# Swapping side chains on a minibinder against MobA

The binder covered a surface of loops and short helical stretches on MobA, a molybdopterin-guanine dinucleotide biosynthesis protein from Myxococcota. That surface offered exposed loop backbone, an alanine-rich patch, and a mix of arginines and aspartates.

Target sequence: MLAGIFVGGKGERLGGVPKGLLRTASGETLVDRWRAIFDELGVAHVLVGEHPAYASLGIETIADHDAEGASSQLGPLGGLVALLEHANRRGALALAVACDMPFVPASLVRRLLTAPDAPIVAPRRADRWETFFARHDASAVLPVARAHVAARTRALQALFDAAGAQALPLEPGEERALDDWDRQDDVATR

Starting binder, 63 residues: QVPPLTGPFNTYDDYEQARDAALRAAGLDPDSSSREAKALRRRLKYDYDDWGLAQWRRYKAQQ

A model of the two together, with the target as the first chain:
């Protein structure tokens, strides 16, 4: 199992700080919160996306897809392909998570990790996949992801459908766990 | 009142530029975290997702 913490995304800024360095009430950064969960669960993890502000964290970082301009061409699909290629070389499953999900408990991550085998496992809310809280079988998903690159779709919803994604059922009280960061000061109370 | 985004989006940057233009046309800062900007940005992302699914279906129909 290899987890990728996605820290890229121009235009997703709160107060001019890279989103992964925003702090919860406990004082942890969003990235450090994910690291603590993955350390607890014994899951190897990397950052997906490069930014100088993350250099001091000492986490292995993988670039988006290694073509120049890949993030402008492929968007989030480029980062996903890079993670899947890295995991596939290790013979590992991949877990893709957005850095800005501070309410996810370790118990929900464990349920995602231990869900029945499928090419992709992710929650489905309001007729949409949670594309950045998902487990991937890298060897199964890579051919489909590369076909989506060739088809120029780039939107991850179609990829999840085409790969045969299976829904992770959410338990009562988990619906808000997948909420992204609404406001800088909101994380402290949740 | 903001019309749906339609393609083609040859790159992801084409989508981001169209999204940001739509936000500006609605009088919103594309980088705003206001409730109104977040709601419109989410709807525009759904338009992009719908276009992507249609594009995938067209691609598959040609195979």
């Amino acid at each position: 199992m290899l987890a990728g913490i996605f820290v890229g995304g121009k235009g997703e800024r709160l107060g001019g700080v890279p989103k992964g360095l925003l702090r919860t009430a406990s004082g942890e950064t969003l990235v450090d919160r994910w690291r603590a969960i993955f350390d607890e669960l014994g899951v190897a993890h990397v950052l997906v996306g490069e930014h100088p502000a993350y250099a001091s964290l000492g986490i292995e970082t993988i670039a988006d897809h290694d073509a120049e301009g890949a993030s402008s061409q492929l968007g989030p699909l480029g980062g996903l392909v890079a993670l899947l290629e890295h995991a596939n070389r290790r013979g590992a499953l991949a877990l893709a998570v957005a850095c800005d999900m501070p309410f996810v408990p370790a118990s929900l991550v464990r349920r995602l990790l231990t869900a029945p085998d499928a090419p992709i496992v992710a929650p489905r809310r309001a007729d949409r996949w949670e594309t950045f809280f998902a487990r991937h079988d890298a060897s199964a998903v890579l051919p489909v992801a590369r076909a989506h690159v060739a088809a120029r779709t780039r939107a991850l919803q179609a990829l999840f459908d085409a790969a045969g994604a299976q829904a992770l059922p959410l338990e009562p009280g988990e619906e808000r766990a997948l909420d992204d960061w609404d406001r800088q000061d909101d994380v402290a109370t949740r | 009142q903001v019309p749906p985004l339609t393609g083609p989006f040859n790159t992801y940057d084409d989508y981001e530029q169209a999204r940001d233009a739509a936000l500006r046309a609605a009088g919103l800062d594309p980088d705003s975290s206001s409730r109104e900007a977040k709601a419109l940005r989410r709807r525009l992302k759904y338009d992009y997702d719908d276009w992507g699914l249609a594009q995938w279906r067209r691609y598959k129909a040609q195979q």

Binder residues T11, Y12 and D13 lay along the target loop from S72 to P76. The binder's second helix covered target residues between A147 and A162 and also reached R128 and D182.

All structures and outcomes were computed, not measured, with each swap judged by comparing predicted interfaces. Each design was built on the current lead, meaning the best design up to that point.

## Design 1: Y12F and Y48D

Swapping Y to F at position 12 and Y to D at position 48 put this design far behind the start in the prediction. Binder Y12 had made backbone hydrogen bonds with target S72 and Q73 and rested against L74, G75 and P76. Binder Y48 had lain against target R154 and A155.

One swap removed a hydroxyl, and the other traded an aromatic ring for a small acid. The variant could not be placed reliably on the target, and neither swap could be blamed alone.

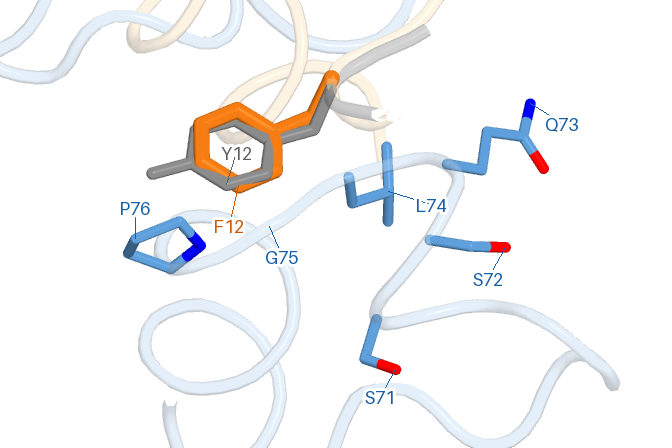
Y12F overlaid on the earlier pose beside target S71 to P76, with the old side chain gray, the new one orange and target residues blue. The close-ups each come from a single predicted structure, whose polar contacts are dashed; the discussion ignores those that don't recur across predictions.

## Design 2: N10P and L53R

With N to P at position 10 and L to R at position 53, the design came out ahead in the prediction. Binder position 10, in a loop, only grazed the target before and after. On the second helix, R53 kept the leucine's contact with target A158 and added a salt bridge to D161, although it also came near the positive R124 and R128. Binder R42 likewise approached target R183.

The salt bridge was a plausible source of the gain, but this design did not separate the swaps. Both were carried into the new lead.

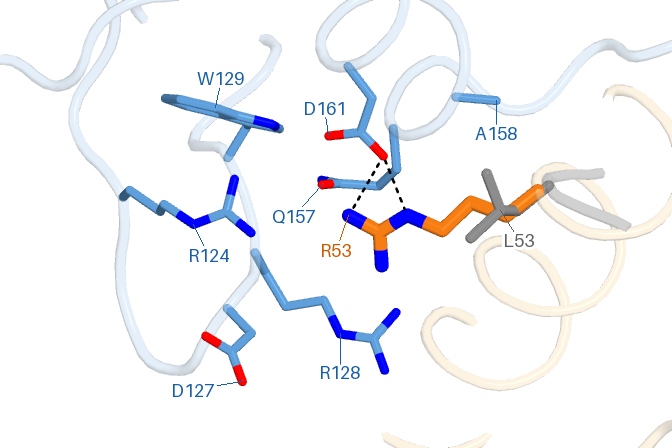
L53R among target R124, R128, A158 and D161.

## Design 3: Y12I

Changing Y to I at position 12 left the design far behind the current lead, with no dependable predicted placement. The binder's tyrosine had lain across target L74, G75 and P76 while its backbone bonded to Q73. Isoleucine is hydrophobic, but it lacks tyrosine's flat ring and polar tip, so hydrophobicity alone was apparently not enough here.

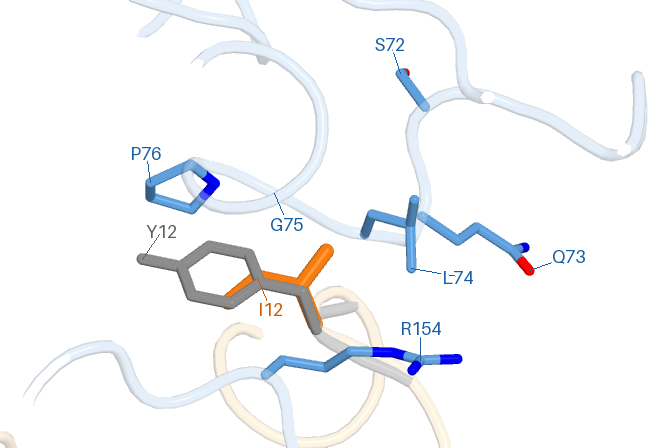
Y12I overlaid on the earlier pose, with target S72 to P76 and R154.

## Design 4: Y48R

The prediction put Y to R at position 48 far behind the current lead and gave no trustworthy complex. Binder Y48 had leaned on target R154 and A155. An aromatic ring can lie comfortably along an arginine, whereas another arginine would probably repel it. The lost ring and the added charge may both have mattered.

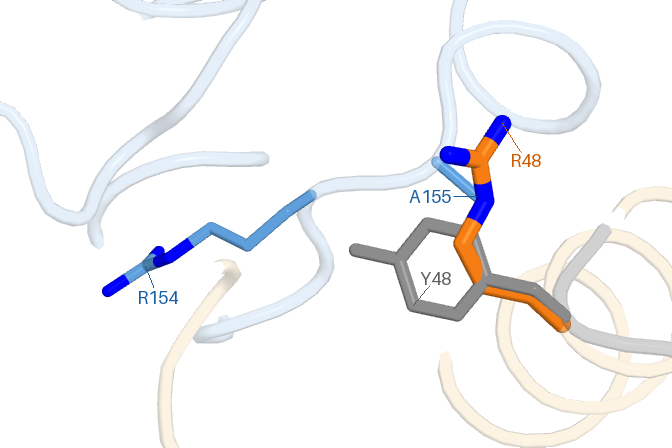
Y48R overlaid on the earlier pose next to target R154 and A155.

## Design 5: F9H

F to H at position 9 came out about level with the current lead and was not kept. Either ring in this binder loop only brushed target R152, which suggested that the added polarity had little to act on. Binder R42 moved away from target R183 without evident benefit.

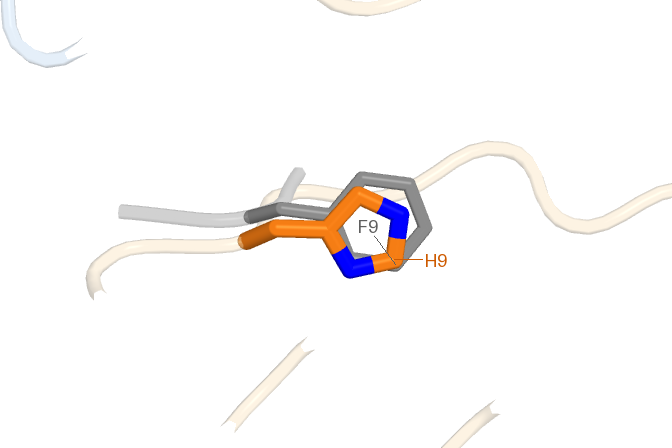
F9H, with no target residue close enough to be drawn.

## Design 6: R53I

After R to I at position 53, the design fell behind in the prediction. Isoleucine still touched target A158 but could not form the salt bridge to D161. Binder K38 also lost a hydrogen bond to the backbone of target D182.

Removing the positive charge near target R124 and R128 did not make up for these losses. Arginine's pairing with D161 therefore seemed to outweigh its unfavorable neighbors, and R53 stayed.

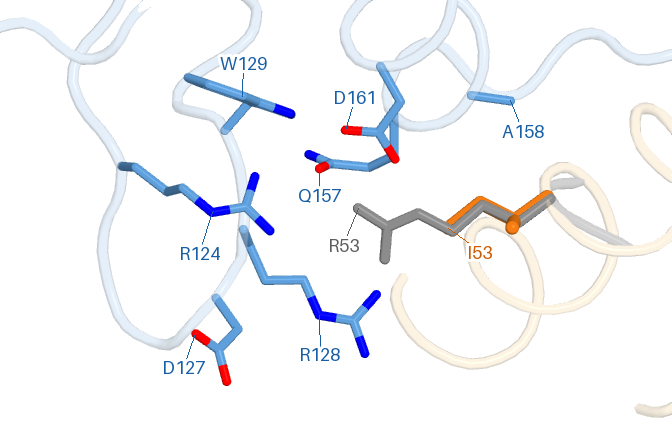
R53I beside target R124, R128, A158 and D161.

## Design 7: S33M

Swapping S to M at position 33 made no clear difference in the prediction. The serine, in a binder loop, had scarcely reached target L14, while the longer methionine settled against L14 and W181. The contacts did not explain why this extra hydrophobic packing brought no gain. The current lead kept serine.

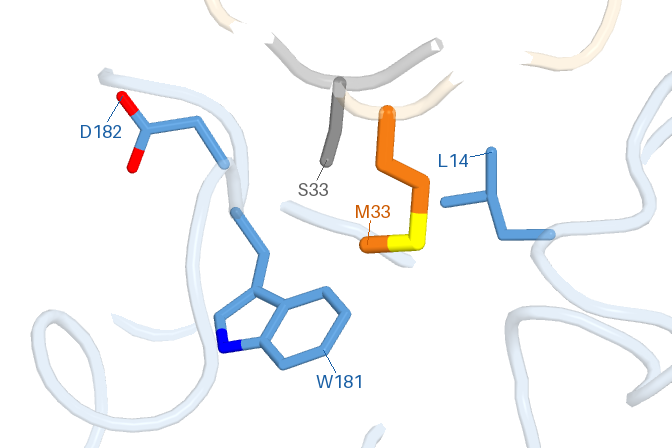
S33M near target L14, W181 and D182.

## Design 8: Q55H

Q to H at position 55 moved the design ahead in the prediction. Like glutamine, histidine hydrogen-bonded to the backbone of target A151 and sat against T153. Its stiffer ring may have presented the hydrogen-bond donor more steadily.

The gain could also have been indirect. Binder R53 acquired a salt bridge to target D127 and binder R42 left the vicinity of target R183, though binder K38 lost its hydrogen bond to target D182. H55 joined P10 and R53 in the current lead.

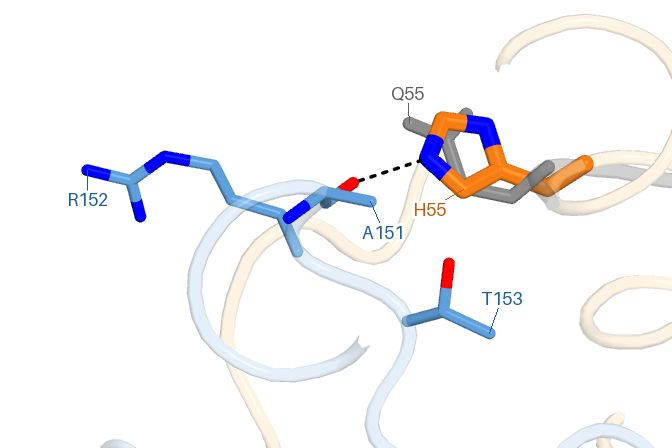
Q55H with target A151, R152 and T153.

## Design 9: D13S and R53D

Combining D to S at position 13 with R to D at position 53 sent the design far behind the current lead. Binder S13 preserved the contacts with target S71 and S72, including the backbone hydrogen bond.

Binder D53 bonded to the backbone of target A158, but it lost the salt bridges to D127 and D161 and the hydrogen bond to Q157, and it set a negative charge beside D161. Binder Y46 also lost its backbone hydrogen bond to target R128. Charge reversal was the likelier cause, though it was not tested alone.

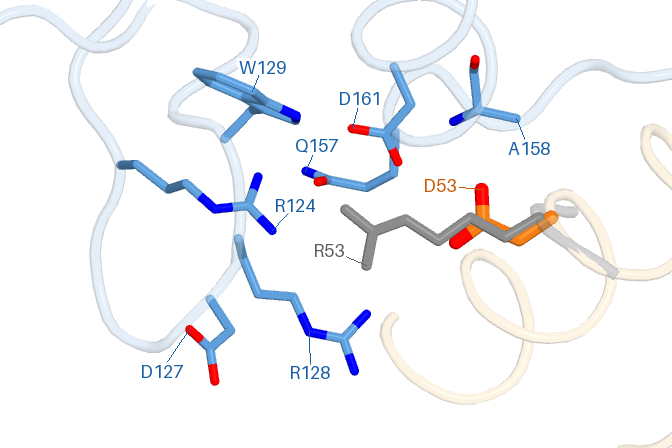
R53D among target D127, R128, Q157, A158 and D161.

## Design 10: S33H

The design with S to H at position 33 finished roughly even with the current lead, which was retained. In that lead, binder S33 skimmed target D182 and R183, whereas histidine rested against L14. As with methionine, reaching this leucine brought no predicted advantage.

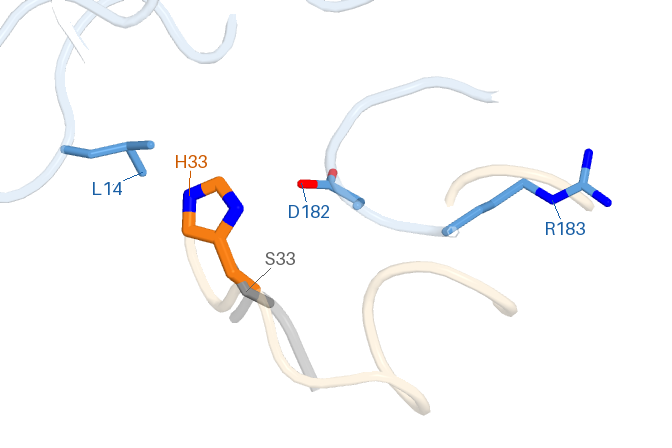
S33H near target L14, D182 and R183.

## Design 11: S33V and R53E

S to V at position 33 together with R to E at position 53 came out far behind in the prediction. The valine met target L14, and binder K38 gained a hydrogen bond to the backbone of target W181. Glutamate kept the contact with target A158 but gave up arginine's salt bridges and faced the like-charged D161. The bond from binder Y46 to target R128 disappeared again.

Since earlier swaps at position 33 had been neutral, the acid at 53 was the stronger suspect.

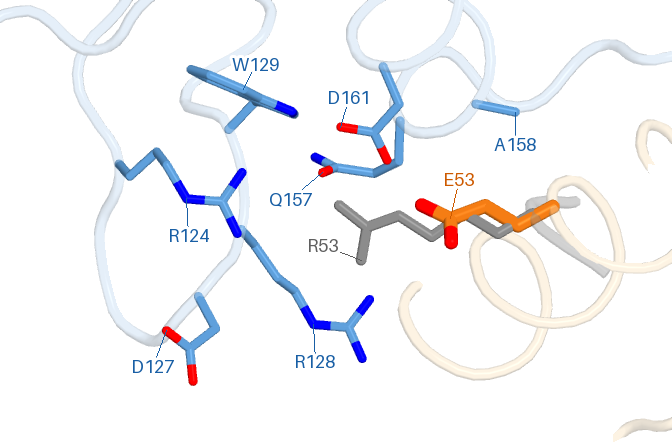
R53E beside target D127, R128, Q157, A158 and D161.

## Design 12: E16K

Replacing one residue, E to K at position 16, dropped the design far behind the current lead, and its position on the target became uncertain. Binder E16, on the first helix, had made only glancing contact with target S72, so the contacts did not explain the loss. Reversing the charge might have disturbed the binder's own fold or its longer-range attraction to the target.

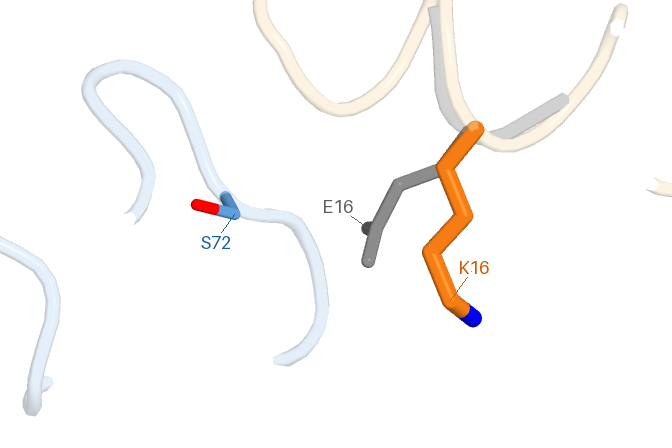
E16K overlaid on the earlier pose near target S72.

## Design 13: S33E and Y48D

The prediction placed S to E at position 33 plus Y to D at position 48 far behind, without a reliable arrangement of the two chains. Binder S33 had lightly touched target D182 and R183. Binder Y48 had covered target R154 and A155 and hydrogen-bonded to the A155 backbone.

An acid might seem a natural partner for R154, but aspartate probably could not replace tyrosine's reach and broad face. Both designs containing it fared badly, although each carried another swap.

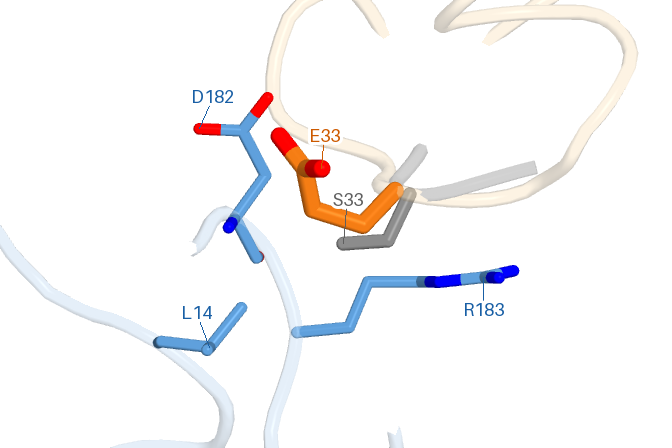
S33E overlaid on the earlier pose, with target L14, D182 and R183.

## Design 14: H55F

With H to F at position 55, the design came out behind the current lead. Phenylalanine kept a ring against target T153 but had no side-chain donor for the backbone of A151, and binder R42 returned toward target R183. Glutamine and histidine had both made the A151 hydrogen bond, so its loss offered a likely explanation.

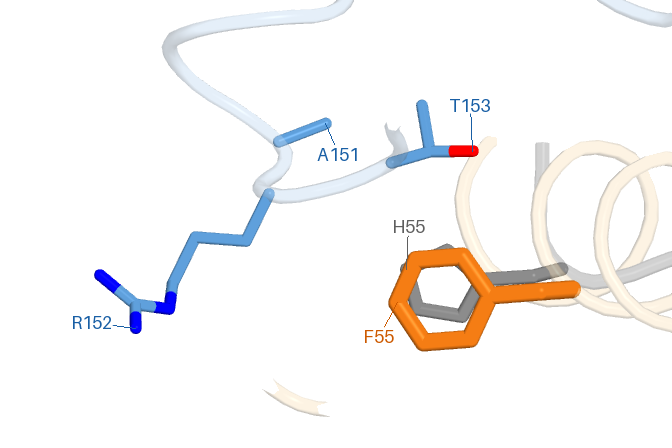
H55F with target A151, R152 and T153.

## Design 15: W56L

W to L at position 56 ended up far behind in the prediction. The binder's tryptophan had spanned target A147, H148, A151 and A162. Leucine kept only H148 of these and touched T153 and A158 instead. Binder G52 gained a backbone hydrogen bond to target T153, while binder Y46 lost its bond to target R128. Small alanines leave room for a broad ring, and leucine was probably too small to cover them.

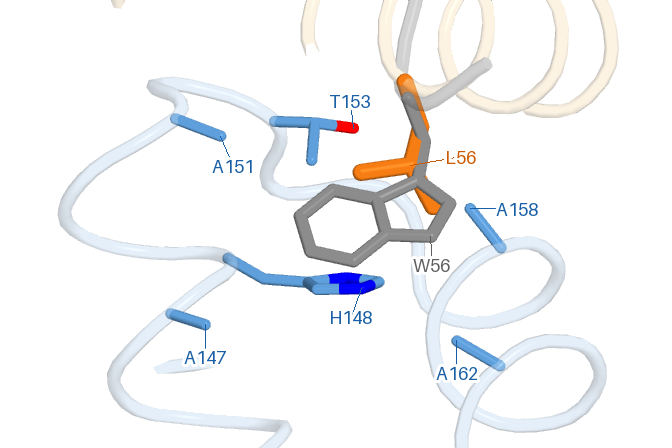
W56L among target A147, H148, A151, T153, A158 and A162.

## The final lead: N10P, L53R and Q55H

Design 8 was the best overall and came out far ahead of the start in the prediction.

Final sequence: QVPPLTGPFPTYDDYEQARDAALRAAGLDPDSSSREAKALRRRLKYDYDDWGRAHWRRYKAQQ

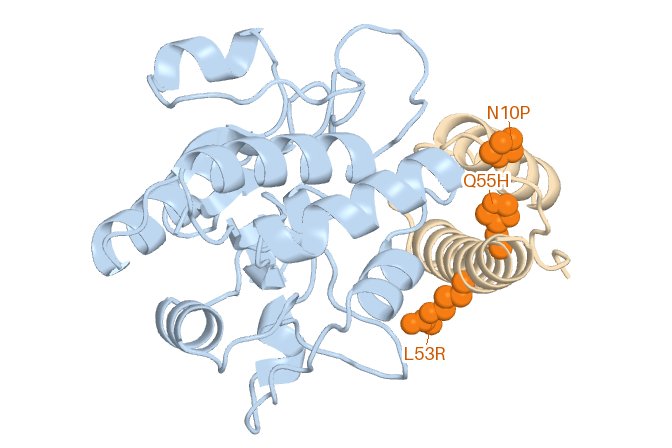
The whole final complex, with the target pale blue, the binder pale orange and the side chains that differ from the start as orange spheres.

## What the predictions favored on this surface

The predictions favored large aromatic anchors on the binder: Y12 on the target's L74 to P76 loop, Y48 against target R154 and A155, and W56 across the alanine-rich patch. Binder position 53 did best with a long, positive arginine reaching target D127 and D161. Position 55 did best with histidine, which combined a ring against target T153 with a hydrogen bond to the A151 backbone. Binder D50 formed a salt bridge with target R128 but was never varied, and P10 was never tested alone.

Binder positions 9 and 33 accepted the single swaps tried without improving. The changes to avoid, by these predictions, were replacing the aromatic anchors, putting an acid or a purely hydrophobic side chain at 53, removing the hydrogen-bond donor at 55, and reversing the charge of E16.